Client: The target is a DUF1559 domain-containing protein from Planctomycetota, possibly a single domain of it: MATRPIFDGPGAPVSLRKDSAWGTYDSPTHYTYKGRTYTMNRNGLAGSFGLNGYLLDIPDRSQYEGAMPAAYGWRDLPHVANADTVPMFLDALRFDLWPNHVDAPASSEMGQLAGARMTQCCVNRHDGAVNCLFVDGSVRKVGLKELWTLKWHRSFNTAGPWTKAGGVLPYDWPQWMRPFKEY

My starting design is a 63-residue minibinder: SMLPEIADSLKEMAESGFDFDKSFIKILIKVLKRQLNKATSPEDKKAIESAIEALEKKLKEKS

Predicted structure:
Amino acid sequence: MATRPIFDGPGAPVSLRKDSAWGTYDSPTHYTYKGRTYTMNRNGLAGSFGLNGYLLDIPDRSQYEGAMPAAYGWRDLPHVANADTVPMFLDALRFDLWPNHVDAPASSEMGQLAGARMTQCCVNRHDGAVNCLFVDGSVRKVGLKELWTLKWHRSFNTAGPWTKAGGVLPYDWPQWMRPFKEY
Amino acid sequence: SMLPEIADSLKEMAESGFDFDKSFIKILIKVLKRQLNKATSPEDKKAIESAIEALEKKLKEKS
Repeated sequence: MATRPIFDGPGAPVSLRKDSAWGTYDSPTHYTYKGRTYTMNRNGLAGSFGLNGYLLDIPDRSQYEGAMPAAYGWRDLPHVANADTVPMFLDALRFDLWPNHVDAPASSEMGQLAGARMTQCCVNRHDGAVNCLFVDGSVRKVGLKELWTLKWHRSFNTAGPWTKAGGVLPYDWPQWMRPFKEY
Repeated sequence: SMLPEIADSLKEMAESGFDFDKSFIKILIKVLKRQLNKATSPEDKKAIESAIEALEKKLKEKS
């Protein structure tokens, strides 16, 4: 169950305490998006689901979310190829998600706010899976190791180093993930 | 069913101060309407309709 924090002050991000629903947002009072700084609303943003950030309108030449190229963005949403493999909204510890195929998994089954970007949705909320809404409108559970096979952005390698096709070994996974289905 | 939880979360996000792109909101509404057409559970339908309403309000605010 997600909680709804209230953020009503200037300054650095306020880290939310994890709750019993395995969900939290770290929603800063000030937020930078598309090169602009915004003040979050008086109620803040809280929840247990996040958006695929690459579906947002990314400025042409800006590097985004830790130097992500703007070319990764889908830009032309009506013509998204393989839309049933493009995640739109899913279980997460952050309201906007920017995974890349080289991101390491979370060190904890409760996920990880600080770390590689995938760690923010690599969260064991549904017995080795997360709930996901896809761009084609389908809704299904996604295996935690399956996350690295989804087409998060235009240049995402769906056969990258954390997939069977990319050569991942069972022992490469952190111990808490080793029982889960390989992809 | 996972639809009520997803729909409720989208509603909360639509009611937030986050500056969603109009094109993104439009796609979310389209996706939710496809789910509404397939829904058979009253709980699913109510949650999806409430989320669509919140997103449509957000879209109008950006007009």

What does the site look like?

Consultant: It is largely hydrophobic. The binder's first helix lies along target F49, F89 and V139, its second covers target L51, L55, L77 and M88, and the connecting loop reaches target Y31, D57 and F95. All structures and outcomes here are predictions, with no binding measurements behind them.

Client: What happens with L10K/F24L?

Consultant: The variant is far inferior by the score. In the working design, L10 rests on target F89, and F24 sits among target L51, L55, L56 and M88. The variant cannot be placed reliably, so its contacts are unknown. Adding charge and removing a ring could each spoil this greasy interface.

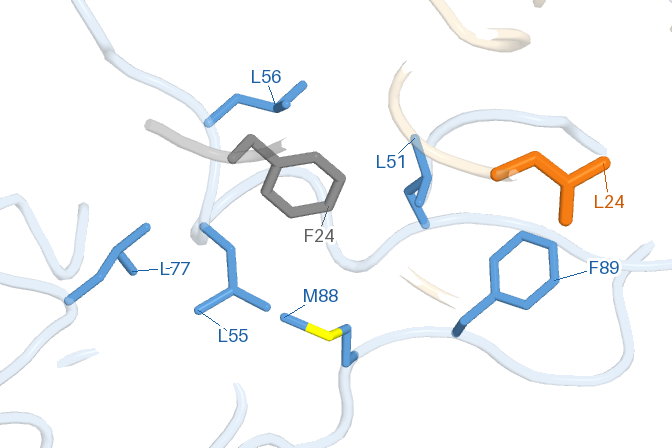
F24L overlaid on the earlier pose near target L51, L55 and M88, with the old side chain gray, the new orange and target residues blue. Dashes in these pictures mark polar contacts in a single prediction; only those that persist from model to model count as bonds in the text.

Client: And L10K/D21L?

Consultant: The calculation strongly disfavors it. Binder D21, in the loop, hydrogen-bonds to the target's Y33 and D57 backbone and pairs with its K34, which a leucine side chain cannot do. Again no dependable pose emerges. The shared L10K is a suspect, though not isolated.

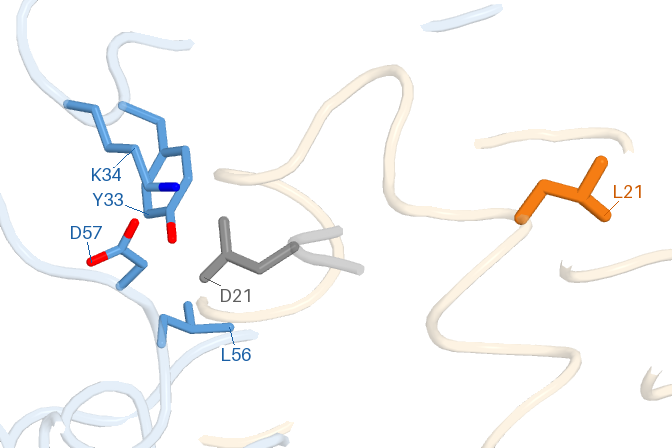
D21L overlaid on the earlier pose, beside target Y33, K34 and D57.

Client: What about M2P/D21L?

Consultant: Predicted affinity falls. At the start of the first helix, proline keeps methionine's contacts with target N131 and V139 but loses target R140. Binder L21 trades aspartate's polar bonds for contact with target L56. Either loss could be responsible.

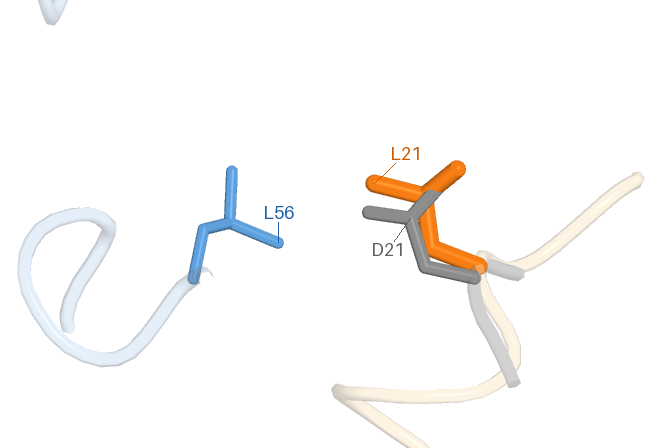
D21L beside target L56, with the old binder overlaid on the new pose.

Client: What does E5R/F20L do?

Consultant: It is predicted to be very harmful. Binder E5 lies against target F49, near the like-charged D91, and binder F20 reaches from the loop to target L51. Arginine might relieve the repulsion, but without a trustworthy pose, neither substitution can be singled out.

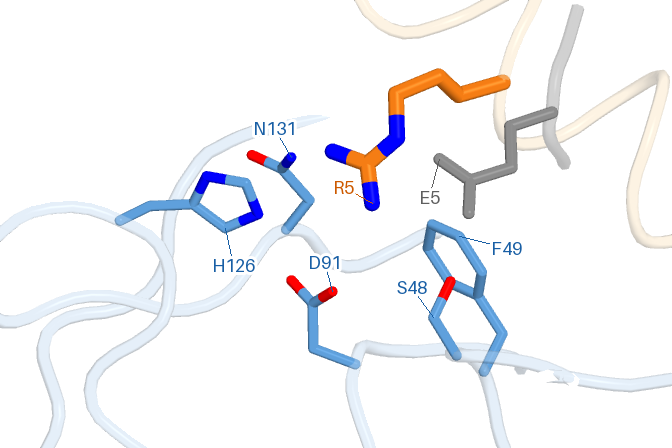
E5R near target F49, D91 and N131.

Client: And L10F/F18G?

Consultant: Predicted affinity falls steeply, and the pose is uncertain. Glycine removes the loop ring that covers target Y31, L56 and F95, and may loosen the loop. Phenylalanine at binder position 10 might also crowd target F89.

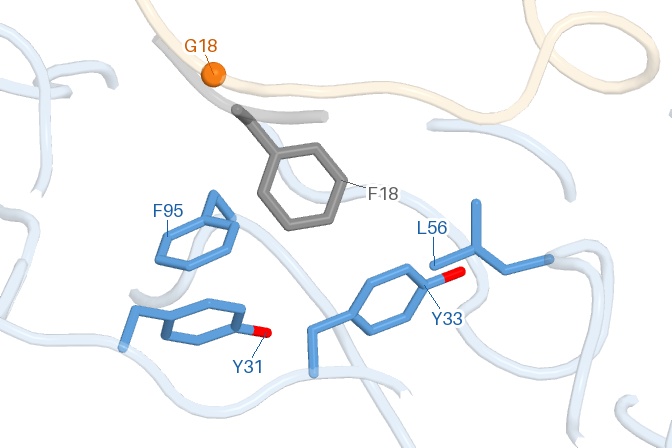
F18G overlaid on the earlier pose, near target Y31, L56 and F95.

Client: How does M2E/D21I fare?

Consultant: It is predicted to bind much more weakly. Binder E2 gains a hydrogen bond to target N131 and a salt bridge to target K141, but leaves target V139 and R140. Binder I21 touches target D57 without the former polar bonds. The binder also shifts, its D19 leaving target Y38.

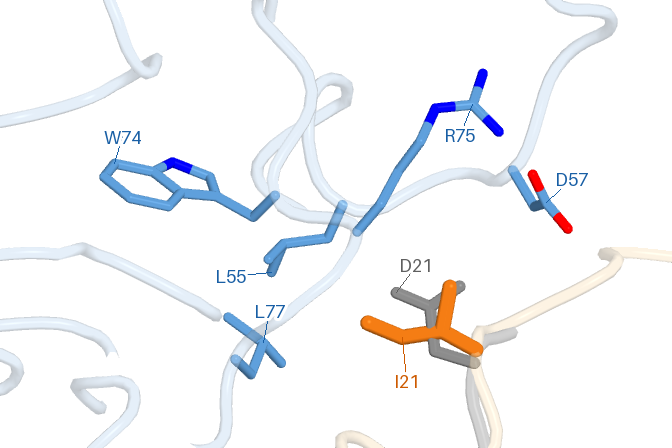
D21I near target L55, D57 and L77, with the old binder overlaid on the new pose.

Client: What of F24V/Q35W, in the second helix?

Consultant: That pair is heavily disfavored by the calculation. Valine reaches only target L55, probably leaving the pocket underfilled. Tryptophan exchanges a hydrogen bond to the target's G137 backbone for packing against its L133 and V139. Binder L3 and I6 lose contacts there, perhaps crowded out.

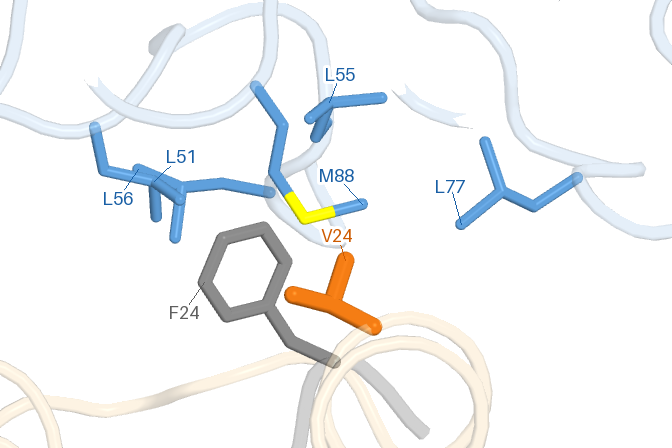
F24V among target L51, L55, L56 and M88.

Client: And S16T/R34E?

Consultant: By the score, it is far inferior. Binder S16 only grazes target N41 and L45, and threonine finds no lasting partner. In the second helix, E34 loses arginine's hydrogen bond to the target's D136 backbone. Placing an acid near that aspartate is plausibly the greater cost.

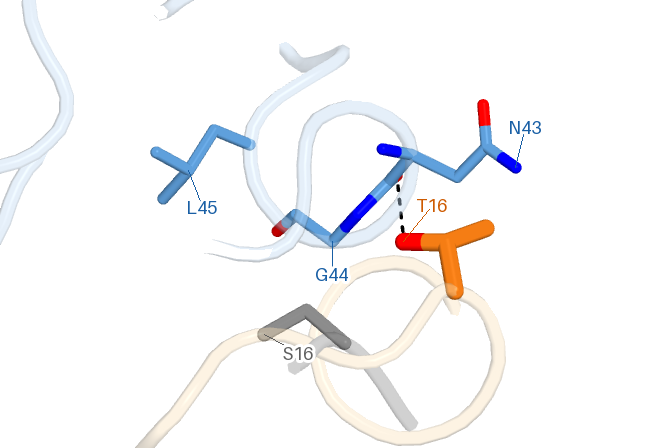
S16T near target N43, G44 and L45.

Client: How about F18W/D21E?

Consultant: This variant is predicted to bind more weakly. Tryptophan adds target M40, L45 and L51 but gives up L56, while glutamate keeps the hydrogen bonds and loses the salt bridge to target K34. Touching more residues need not mean fitting better.

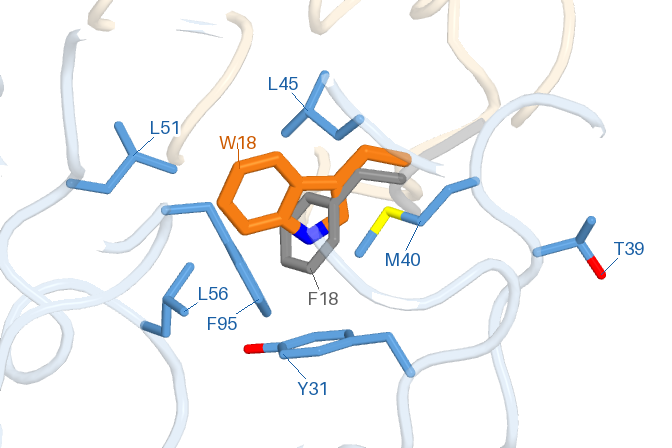
F18W among target Y31, M40, L45 and F95.

Client: What comes of S9A/A39V?

Consultant: Predicted affinity drops sharply. In the first helix, alanine keeps serine's contact with target F89 but loses F49. Binder position 39, in a loop, has no persistent target contact either way. These small changes do not explain so large a drop.

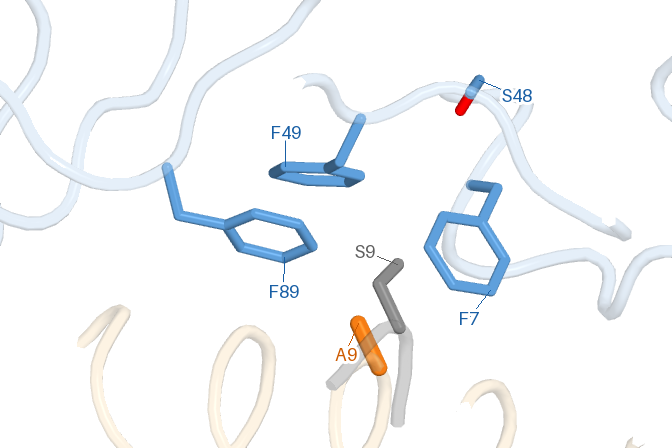
S9A beside target F49 and F89.

Client: And L3Y/F18Y?

Consultant: The calculation disfavors it. Binder Y3 stays on target V139 and adds a hydrogen bond to the target's G137 backbone. Binder Y18 keeps target F95 but trades Y31 and L56 for M40, so its hydroxyl may suit that patch poorly. The second helix also loses some packing.

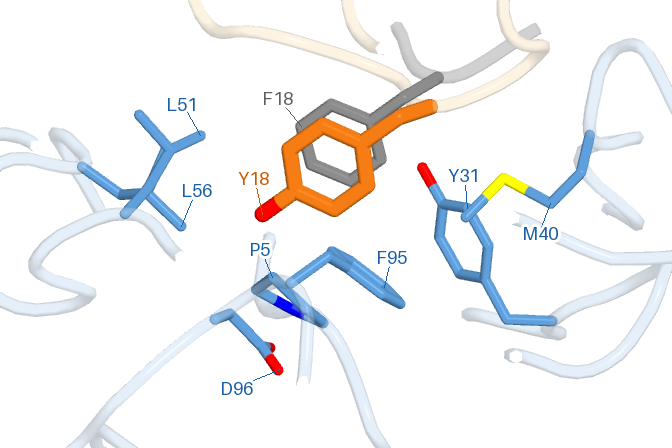
F18Y near target Y31, M40, L56 and F95.

Client: What about S9A/D21S?

Consultant: It is inferior by the score. This time alanine retains both target F49 and F89. Binder S21 still touches target D57 but lacks aspartate's hydrogen bonds and salt bridge, a possible cause.

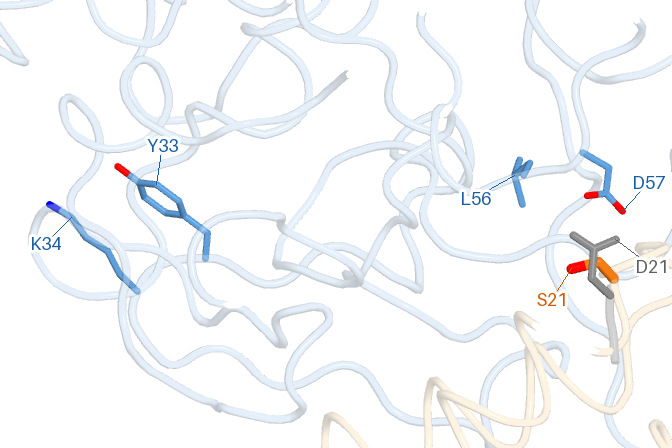
D21S beside target Y33, K34 and D57.

Client: How does M2P/R34K fare?

Consultant: It is predicted to bind much more tightly, and becomes the working design. Binder P2 keeps only target N131, and lysine preserves the hydrogen bond to the target's D136 backbone. Binder F24 gains target L77, while D21 loses its salt bridge. The contacts do not readily explain the gain. Proline may suit the helix start, but it also appears in the disfavored M2P/D21L, so credit belongs to the pair.

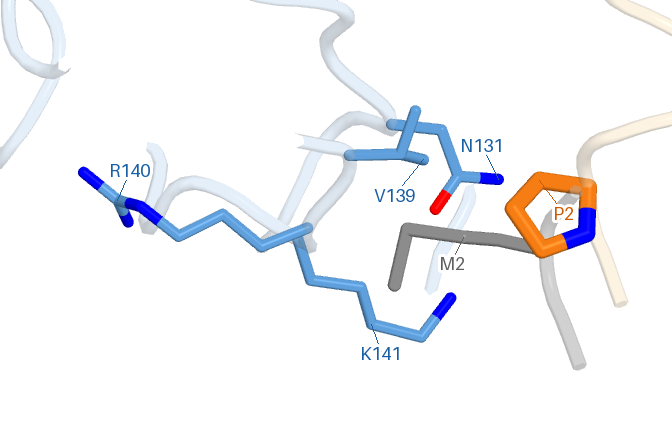
M2P near target N131, V139 and R140.

Client: On that background, what does E12N/V31A do?

Consultant: Predicted affinity rises, and both substitutions join the working design. In the first helix, asparagine gives up a salt bridge to target R42 and just brushes L45. In the second, alanine only skims target L133 and G137, where valine rested. The smaller residue may let the helix settle, since binder F24 regains target M88 and binder K34 forms a salt bridge with target D136.

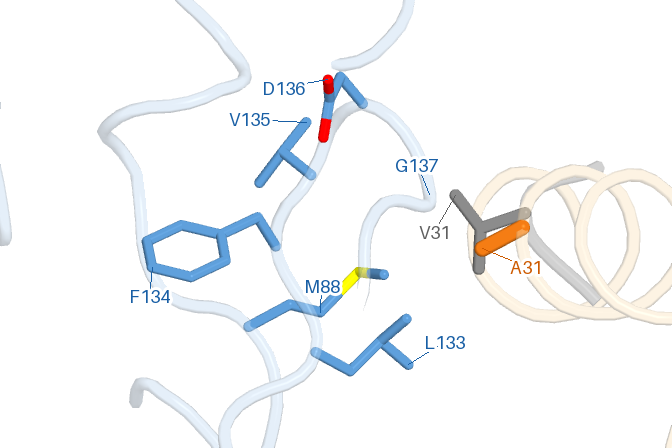
V31A near target M88, L133 and G137.

Client: And G17A/F24Y?

Consultant: The pair is predicted to be harmless but no better, so the working design stays. Alanine loses glycine's faint loop contacts with target Y38 and M40. Tyrosine keeps most of the ring's packing and hydrogen-bonds to the target backbone at N52 and M88. Losing target L77 and the salt bridge to target D136 may offset that.

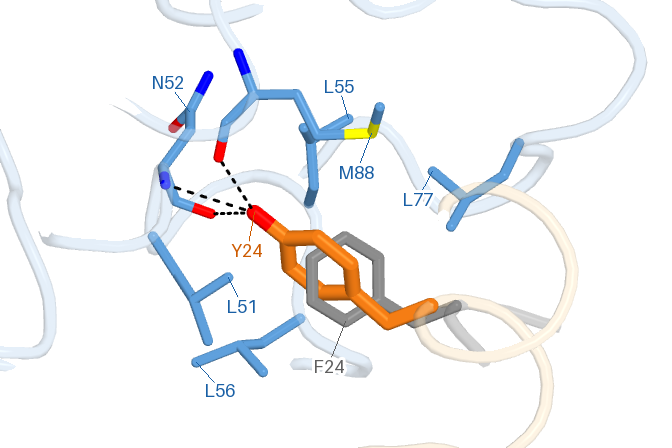
F24Y among target L51, N52, L55 and M88.

Client: What about F18M/S23D?

Consultant: Predicted affinity is about unchanged, and neither substitution is kept. Methionine holds target Y31 and F95 while releasing M40 and L56, suggesting that a flexible hydrophobic chain can stand in for the ring. In the second helix, aspartate touches target L77 just as serine does.

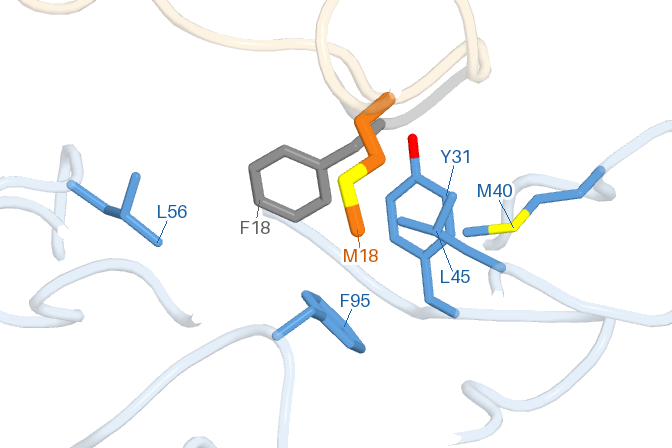
F18M near target Y31, M40 and F95.

Client: And L3I/S9I?

Consultant: It is disfavored by the calculation. Binder I3 still meets target V139, and binder I9 still meets target F49 and F89, so the contacts offer no explanation. Beta-branched side chains may fit this helix less comfortably.

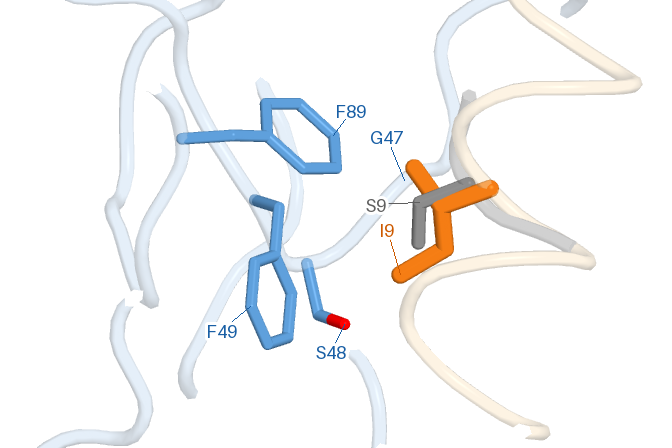
S9I beside target F49 and F89.

Client: Which design comes out best overall?

Consultant: The one carrying M2P/E12N/V31A/R34K, far superior to the start by the score and with a confidently predicted interface: SPLPEIADSLKNMAESGFDFDKSFIKILIKALKKQLNKATSPEDKKAIESAIEALEKKLKEKS

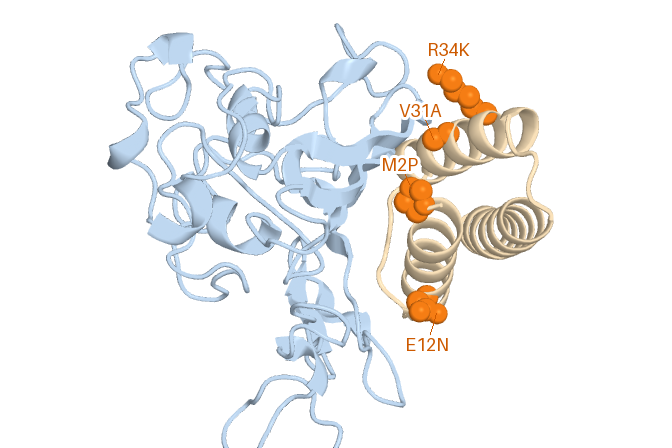
The final complex, with the target pale blue, the binder pale orange and the substituted side chains as orange spheres.

Client: So what does this target want from a binder?

Consultant: The predictions favor a continuous hydrophobic face. Binder I6, L10 and M13 cover target F89 and its surroundings, with a small serine at position 9. Position 18 suits phenylalanine or methionine against target Y31 and F95. Position 24 suits phenylalanine or tyrosine among target L51, L55, L56 and M88, flanked by binder F20, I27 and L28.

At the edges, they favor keeping binder D21, pairing P2 with K34, whose positive charge faces target D136, and pairing N12 with a small A31.

They disfavor variants with lysine at binder position 10, glycine at 18, a smaller aliphatic residue at 20 or 24, a replacement for D21, or glutamate at 34. Because every substitution comes with a partner, each of these preferences remains an inference.